# A helical minibinder against a DUF6013 family protein

An arginine stands out from one strand of the target, a DUF6013 family protein from Burkholderiaceae. The starting design, a 65-residue minibinder with three helices, meets it with an aspartate and several aromatic rings. All structures and binding outcomes here are computer predictions, not measurements.

Target sequence: MSVHRRSFIESSAAWARVAVCAAALSSVAAYAAPPITVTSKAPADGPTKYTVKVASKVFGNVQETRTISSGQTDDYNWKTAPPGGAVAVPENCPNRSEMTLDPNGAAMRSLSIRLAPVVAADGTATVQMSVQGTAPKGKAAMKAGGKTLQCPQLATLSQIVRFTMPTNGSAKMVALSDGSKVTVSAQR

Starting binder: DHFFRRFHRDDRRDQIRFLINQIRYLLRKIRRMERHKGDSRRDRNKIFWFKDFVEWLLEQLRALQ

Each mutant is made from the best design so far and compared with it. Mutations always refer to the binder.

## The aromatic face and its surroundings

Is L26F with F50L and F53E predicted to be positive, negative or null for affinity? Strongly negative, most likely. In the starting binder, Leu26 touches target Val118, Phe50 covers target Gly71, Thr73 and Ala116, and Phe53 lies across target Thr126, Val127, Gln128 and Arg162. The mutant finds no reliable placement. Burying a carboxylate where the Phe53 ring sat is a plausible cause, though the three mutations cannot be separated.

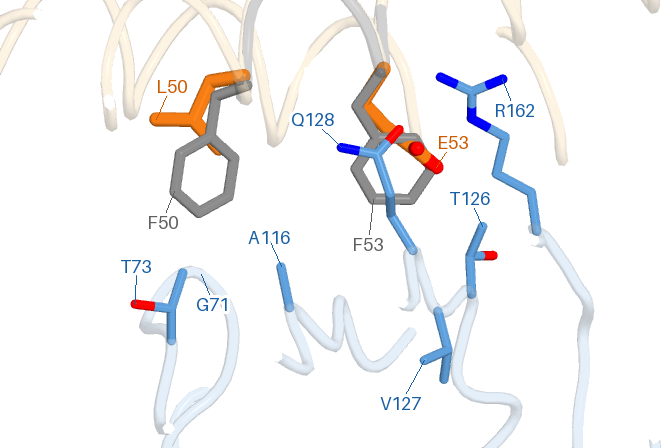
F53E and F50L near target Thr73, Ala116, Gln128 and Arg162, with old side chains gray, new ones orange and target residues blue. In every panel, a dashed line is a polar contact in that particular model; the discussion ignores those that don't recur across predictions.

Suppose F3R and R42M were present: would the predicted binding be poorer? Yes, poorer. The binder's Phe3 rests against target Thr126, Arg162, Phe163 and Thr164, and hydrogen bonds to Thr164 through its backbone. Arginine keeps none of this, and binder Phe7 and Phe18 also leave target Thr164 as the binder shifts. Position 42 makes no lasting contact either way, so the lost ring is the likelier cause.

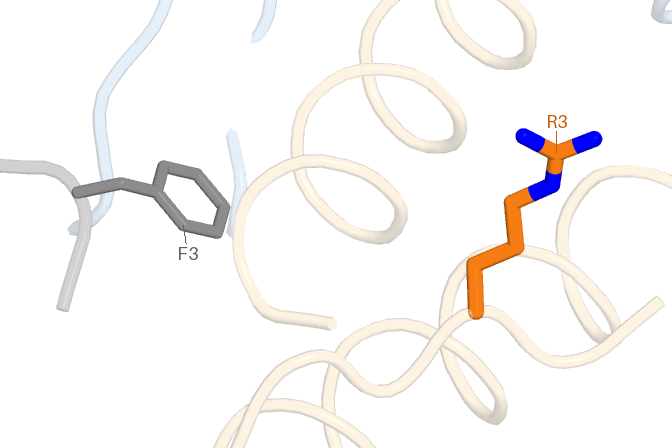
F3R in the binder, with no target residue near enough to be drawn.

What is the computed verdict on R9K with F50L: tighter, looser or the same? Much looser. Binder Arg9 forms a salt bridge with target Asp122 and a hydrogen bond with target Thr124, which lysine may reproduce poorly despite its charge. Leucine also offers less surface than the ring at position 50. With no dependable complex to inspect, the cause stays open.

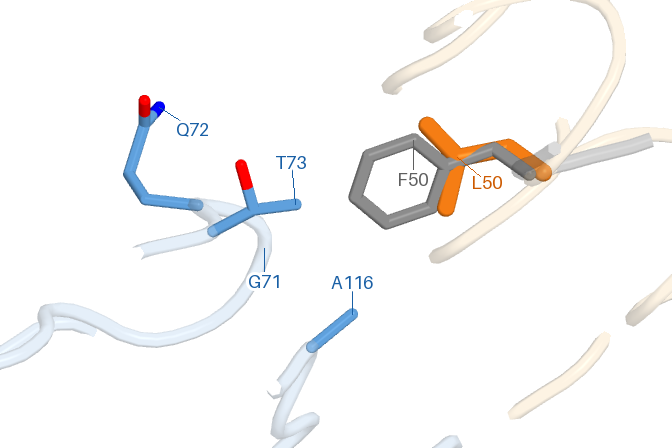
F50L beside target Gly71, Gln72, Thr73 and Ala116.

True or false: the K46Q, W49F mutant is predicted to bind less tightly than the best design so far? False; it is expected to bind more tightly, and both mutations are carried forward. Binder Phe49 keeps the tryptophan's contacts with target Thr73, Arg114, Ala116, Gln128 and Ser130, including the backbone hydrogen bond to Gln128. Binder Gln46 only grazes target Thr73, much as lysine did. The binder shifts, bringing its Phe53 onto target Ala116. The smaller ring may let helix 3 settle better, but removing the lysine's charge could also contribute.

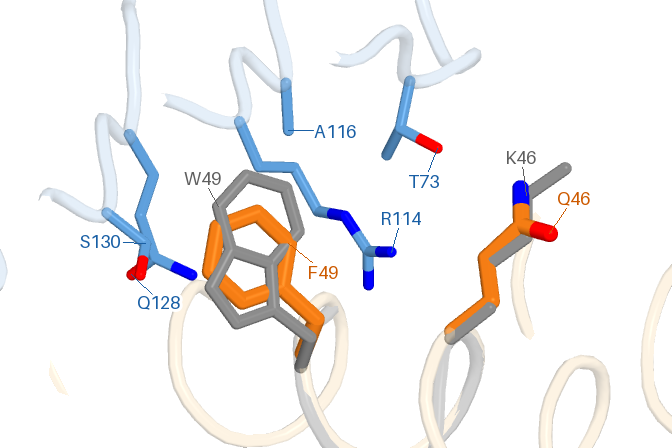
W49F and K46Q near target Thr73, Arg114, Ala116, Gln128 and Ser130.

Does F49L with K51A improve the predicted affinity? No, it drops sharply, and the binder has no settled position. Binder Lys51 only brushes target Trp15, whereas Phe49 spans the patch from target Thr73 to Ser130. Tryptophan and phenylalanine both serve there, which suggests that the patch needs a flat ring more than hydrophobicity alone.

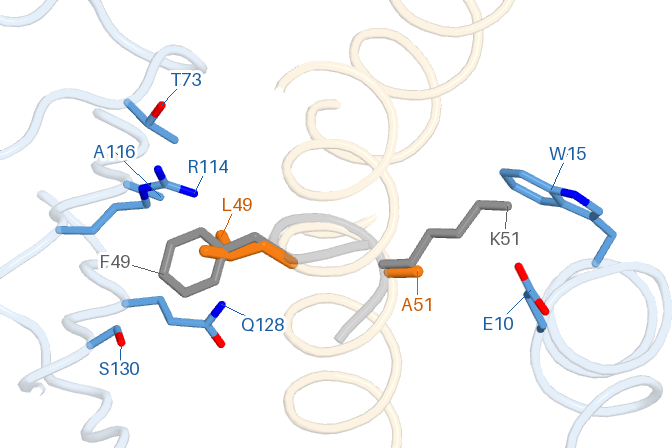
F49L and K51A with target Trp15, Thr73, Arg114, Gln128 and Ser130.

For modelled binding, is I20L with F50E and L61F an upgrade or a downgrade? A large downgrade, with no trustworthy complex. Binder Ile20 and Leu61 hardly reach target Leu25, though changing them could disturb the helical bundle. Binder Phe50 covers target Gly71, Gln72, Thr73 and Ala116, an uncharged stretch where glutamate would probably shed water without gaining a charged partner.

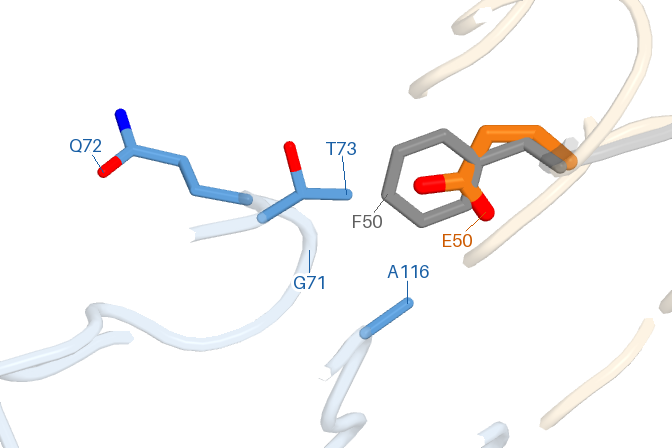
F50E beside target Gly71, Gln72, Thr73 and Ala116.

## Helices 1 and 3 along the strands

How does F7M with F50L rate for predicted affinity: positive, negative or null? Positive, most likely, and this becomes the best design so far. Binder Met7 gives up a marginal touch on target Thr164, and Leu50 retains only target Thr73. As the binder shifts, its Phe3 loses target Thr126 and the hydrogen bond to Thr164, and its Arg9 loses target Asp122. These contacts do not explain the gain. F50L appeared earlier in two poor mutants, so its effect may depend on its companions, or they may have caused those losses.

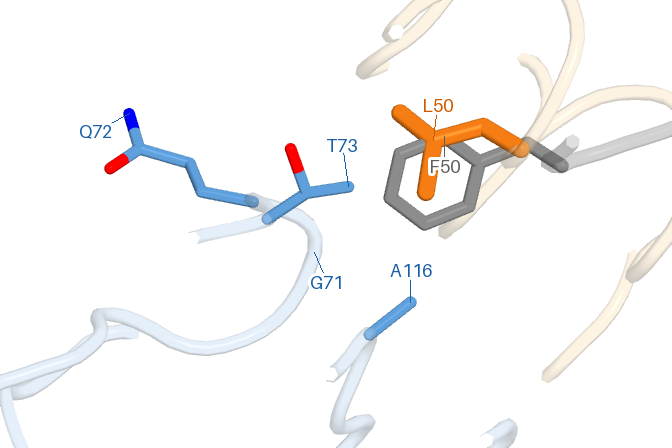
F50L next to target Gly71, Gln72, Thr73 and Ala116.

With F3K and F53R, would this be a poorer binder in the prediction? Yes, far poorer, and it docks differently. Binder Lys3 loses the ring's hold on target Phe163 and Thr164. Binder Arg53 keeps target Ala116 but leaves Thr126, Val127 and Gln128. Both mutations bring positive charge toward a face that already carries target Arg114 and Arg162, so repulsion may compound the lost packing.

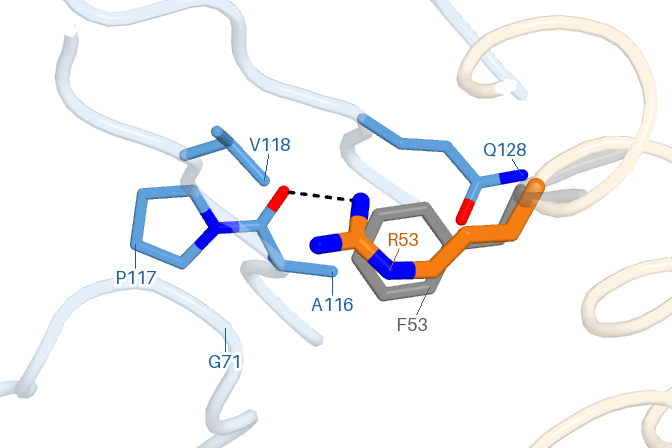
F53R with target Gly71, Ala116, Pro117, Val118 and Gln128.

Should L50R with F53D give tighter, looser or unchanged binding in the model? Far looser, with no clear docking position. Binder Leu50 had touched target Thr73, and Phe53 had covered target Ala116 and Thr126 through Gln128. Charged groups are costly to bury, and aspartate is probably too short to fill the ring's space.

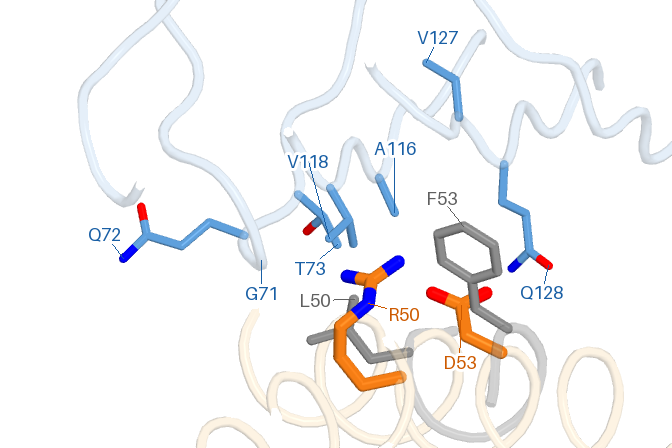
L50R and F53D near target Thr73, Ala116, Val127 and Gln128.

True or false: F3Y with F53E and W56F weakens the predicted binding? True, and greatly; no convincing complex forms. Two mutations preserve rings, at binder position 3 against target Phe163 and Thr164 and at position 56 against target Arg162. F53E is the most drastic and thus the main suspect, though the others are not cleared.

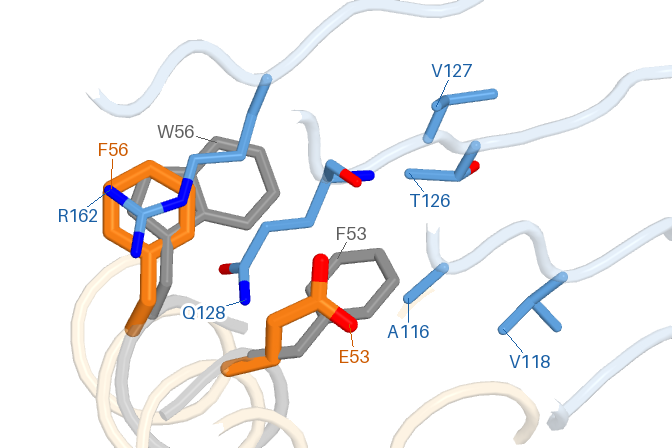
F53E and W56F with target Ala116, Thr126, Gln128 and Arg162.

## Helix 2 and the rim of the site

Is affinity expected to improve with N21S and L26Q? No, it drops. Binder Ser21 loses the asparagine's faint contacts with target Thr39, Lys41 and Pro43. Binder Gln26 trades leucine's contact with target Val118 for a hydrogen bond to the backbone of target Gly71. In the shifted complex, binder Phe18 gains target Val118 and Val119, while binder Tyr25 gains target Gly71 but loses Pro43 and its hydrogen bond to Asp45. The new contacts apparently fail to repay the old.

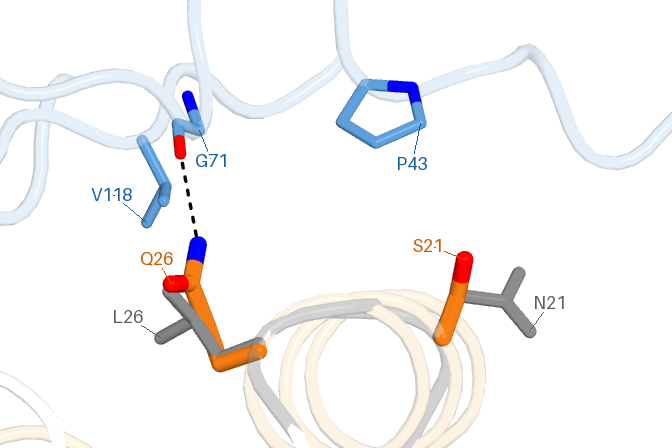
L26Q and N21S near target Pro43, Gly71 and Val118.

Is D10Y with D14E and W56Y a predicted upgrade or downgrade? Neither; it is a sideways move and is not kept. Binder Tyr10 gains a hydrogen bond to target Asp122, position 14 stays clear of the target, and Tyr56 rests on target Arg162 as tryptophan did. Either ring can lie against an arginine, and an exposed hydrogen bond may be worth little because water competes for it.

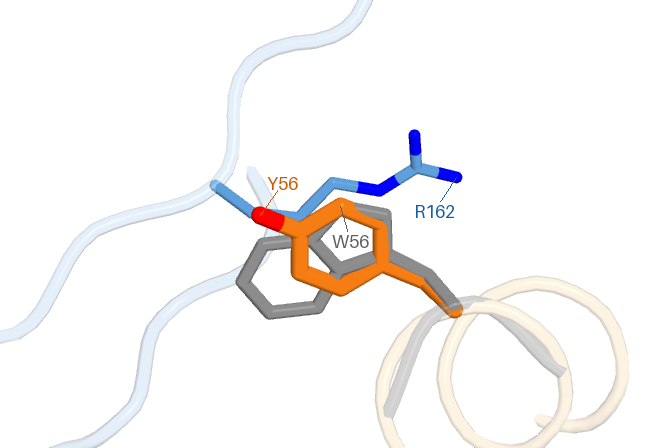
W56Y beside target Arg162.

Would F4Y with R9Y be positive, negative or null for computed affinity? Null, most likely, so neither is retained. Binder position 4 has no lasting target contact with either ring. Binder Arg9 has none by now, and tyrosine adds a hydrogen bond to target Asp122. Again, reaching that aspartate seems to bring little.

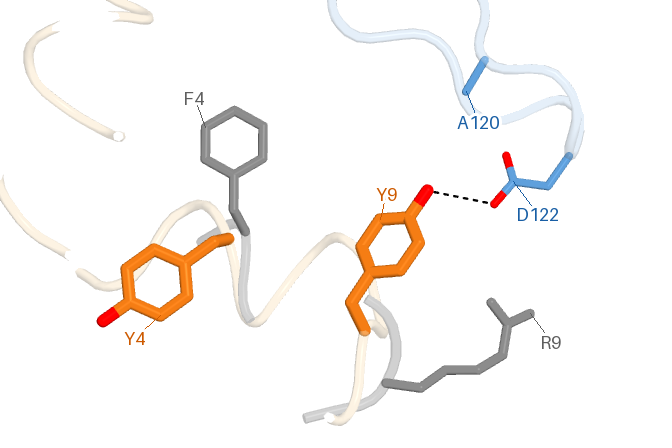
R9Y and F4Y with target Ala120 and Asp122.

If F4Y, R24Y and Q46E were present, would modelled binding suffer? Yes, severely. Binder positions 4 and 24 stay off the target, and Glu46 keeps glutamine's hydrogen bond to target Thr73 while pressing closer. In the shift, binder Tyr25 loses target Pro43 and, along with binder Lys29, gains target Gly71. The contacts offer no clear explanation. F4Y was just tolerated, so suspicion falls on R24Y or Q46E, both of which make the binder less positive.

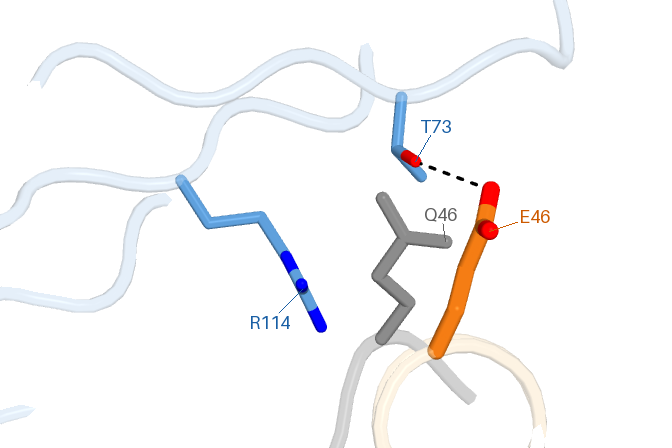
Q46E near target Thr73 and Arg114.

What is the predicted verdict on R17K with Q22N and F53I? Much looser binding, with no reliable placement. Binder Arg17 has no lasting target contact, but Gln22 touches target Val118, which the shorter asparagine may not reach. Isoleucine keeps position 53 hydrophobic yet is branched and lacks a flat face. If it is responsible, shape matters there as well as polarity.

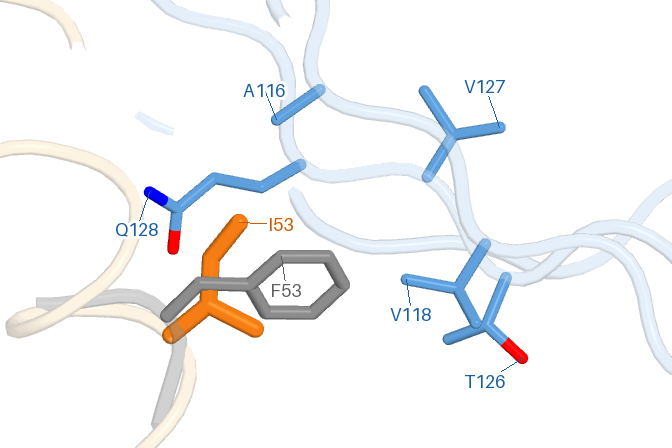
F53I with target Ala116, Val118, Thr126, Val127 and Gln128.

True or false: R6D with D10Y and W56Y is predicted to loosen binding? False; binding is expected to tighten, and all three are kept. Binder Arg6 has no lasting contact and originally sat near the like-charged target Lys172. Aspartate forms a salt bridge with that lysine and hydrogen bonds to the side chain and backbone of target Thr164. Binder His2 now meets target Phe163 and Val174, and Phe3 regains target Thr126, though binder Phe18 leaves target Ala120. Binder Tyr10 makes no lasting contact, while Tyr56 stays on target Arg162. Since those two tyrosines were neutral alongside D14E, R6D is the likeliest source of the gain.

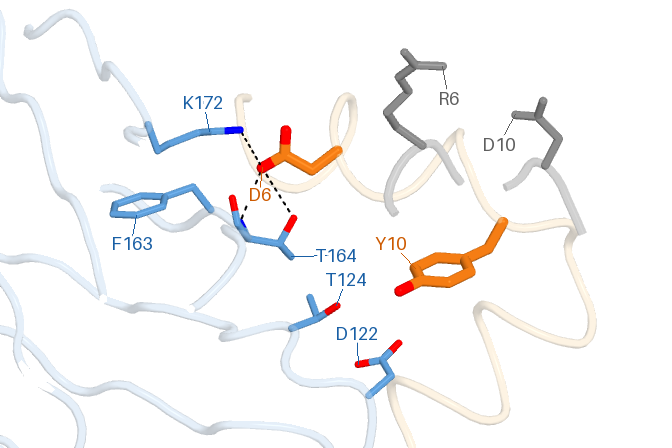
R6D and D10Y with target Asp122, Thr124, Phe163, Thr164 and Lys172.

## What the target wants

The best design overall carries R6D, F7M, D10Y, K46Q, W49F, F50L and W56Y. It is predicted to bind far better than the start, with a confidently modelled interface.

Final binder: DHFFRDMHRYDRRDQIRFLINQIRYLLRKIRRMERHKGDSRRDRNQIFFLKDFVEYLLEQLRALQ

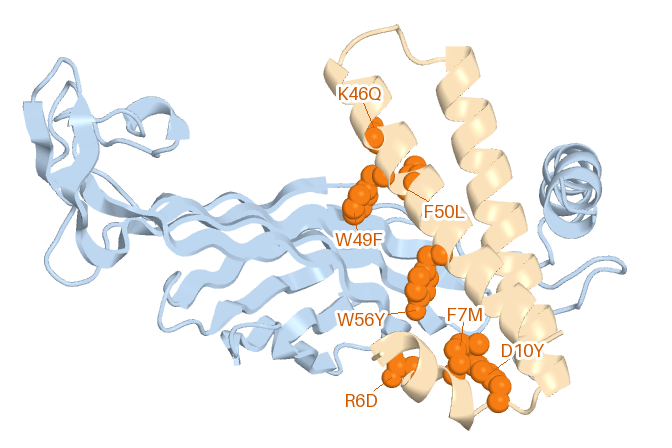
The whole final complex, with the target pale blue, the binder pale orange and side chains that differ from the start as orange spheres.

The predictions favor flat rings over the target's strands: binder Phe49 on target Arg114, Ala116, Gln128 and Ser130, binder Phe53 on target Ala116 and Thr126 through Gln128, and binder Phe3 on target Thr126 and Arg162 through Thr164. Every mutant replacing one of these phenylalanines fared worse, though always with other mutations present.

Around them, the predictions favor acids facing the target's basic residues, with binder Asp6 at target Lys172 and binder Asp52 at target Arg162, where tyrosine or tryptophan at binder position 56 also fits. On helix 2, they favor keeping Gln22 and Leu26 against target Val118, and Tyr25 hydrogen bonded to target Asp45 and Ser70. Near target Thr73, uncharged binder residues such as Gln46 and Leu50 suit the site.

They disfavor charge at binder positions 3, 50 and 53 and, more tentatively, aliphatic replacements for the rings at 49 and 53. Extra hydrogen bonds to target Asp122 bring no evident predicted gain.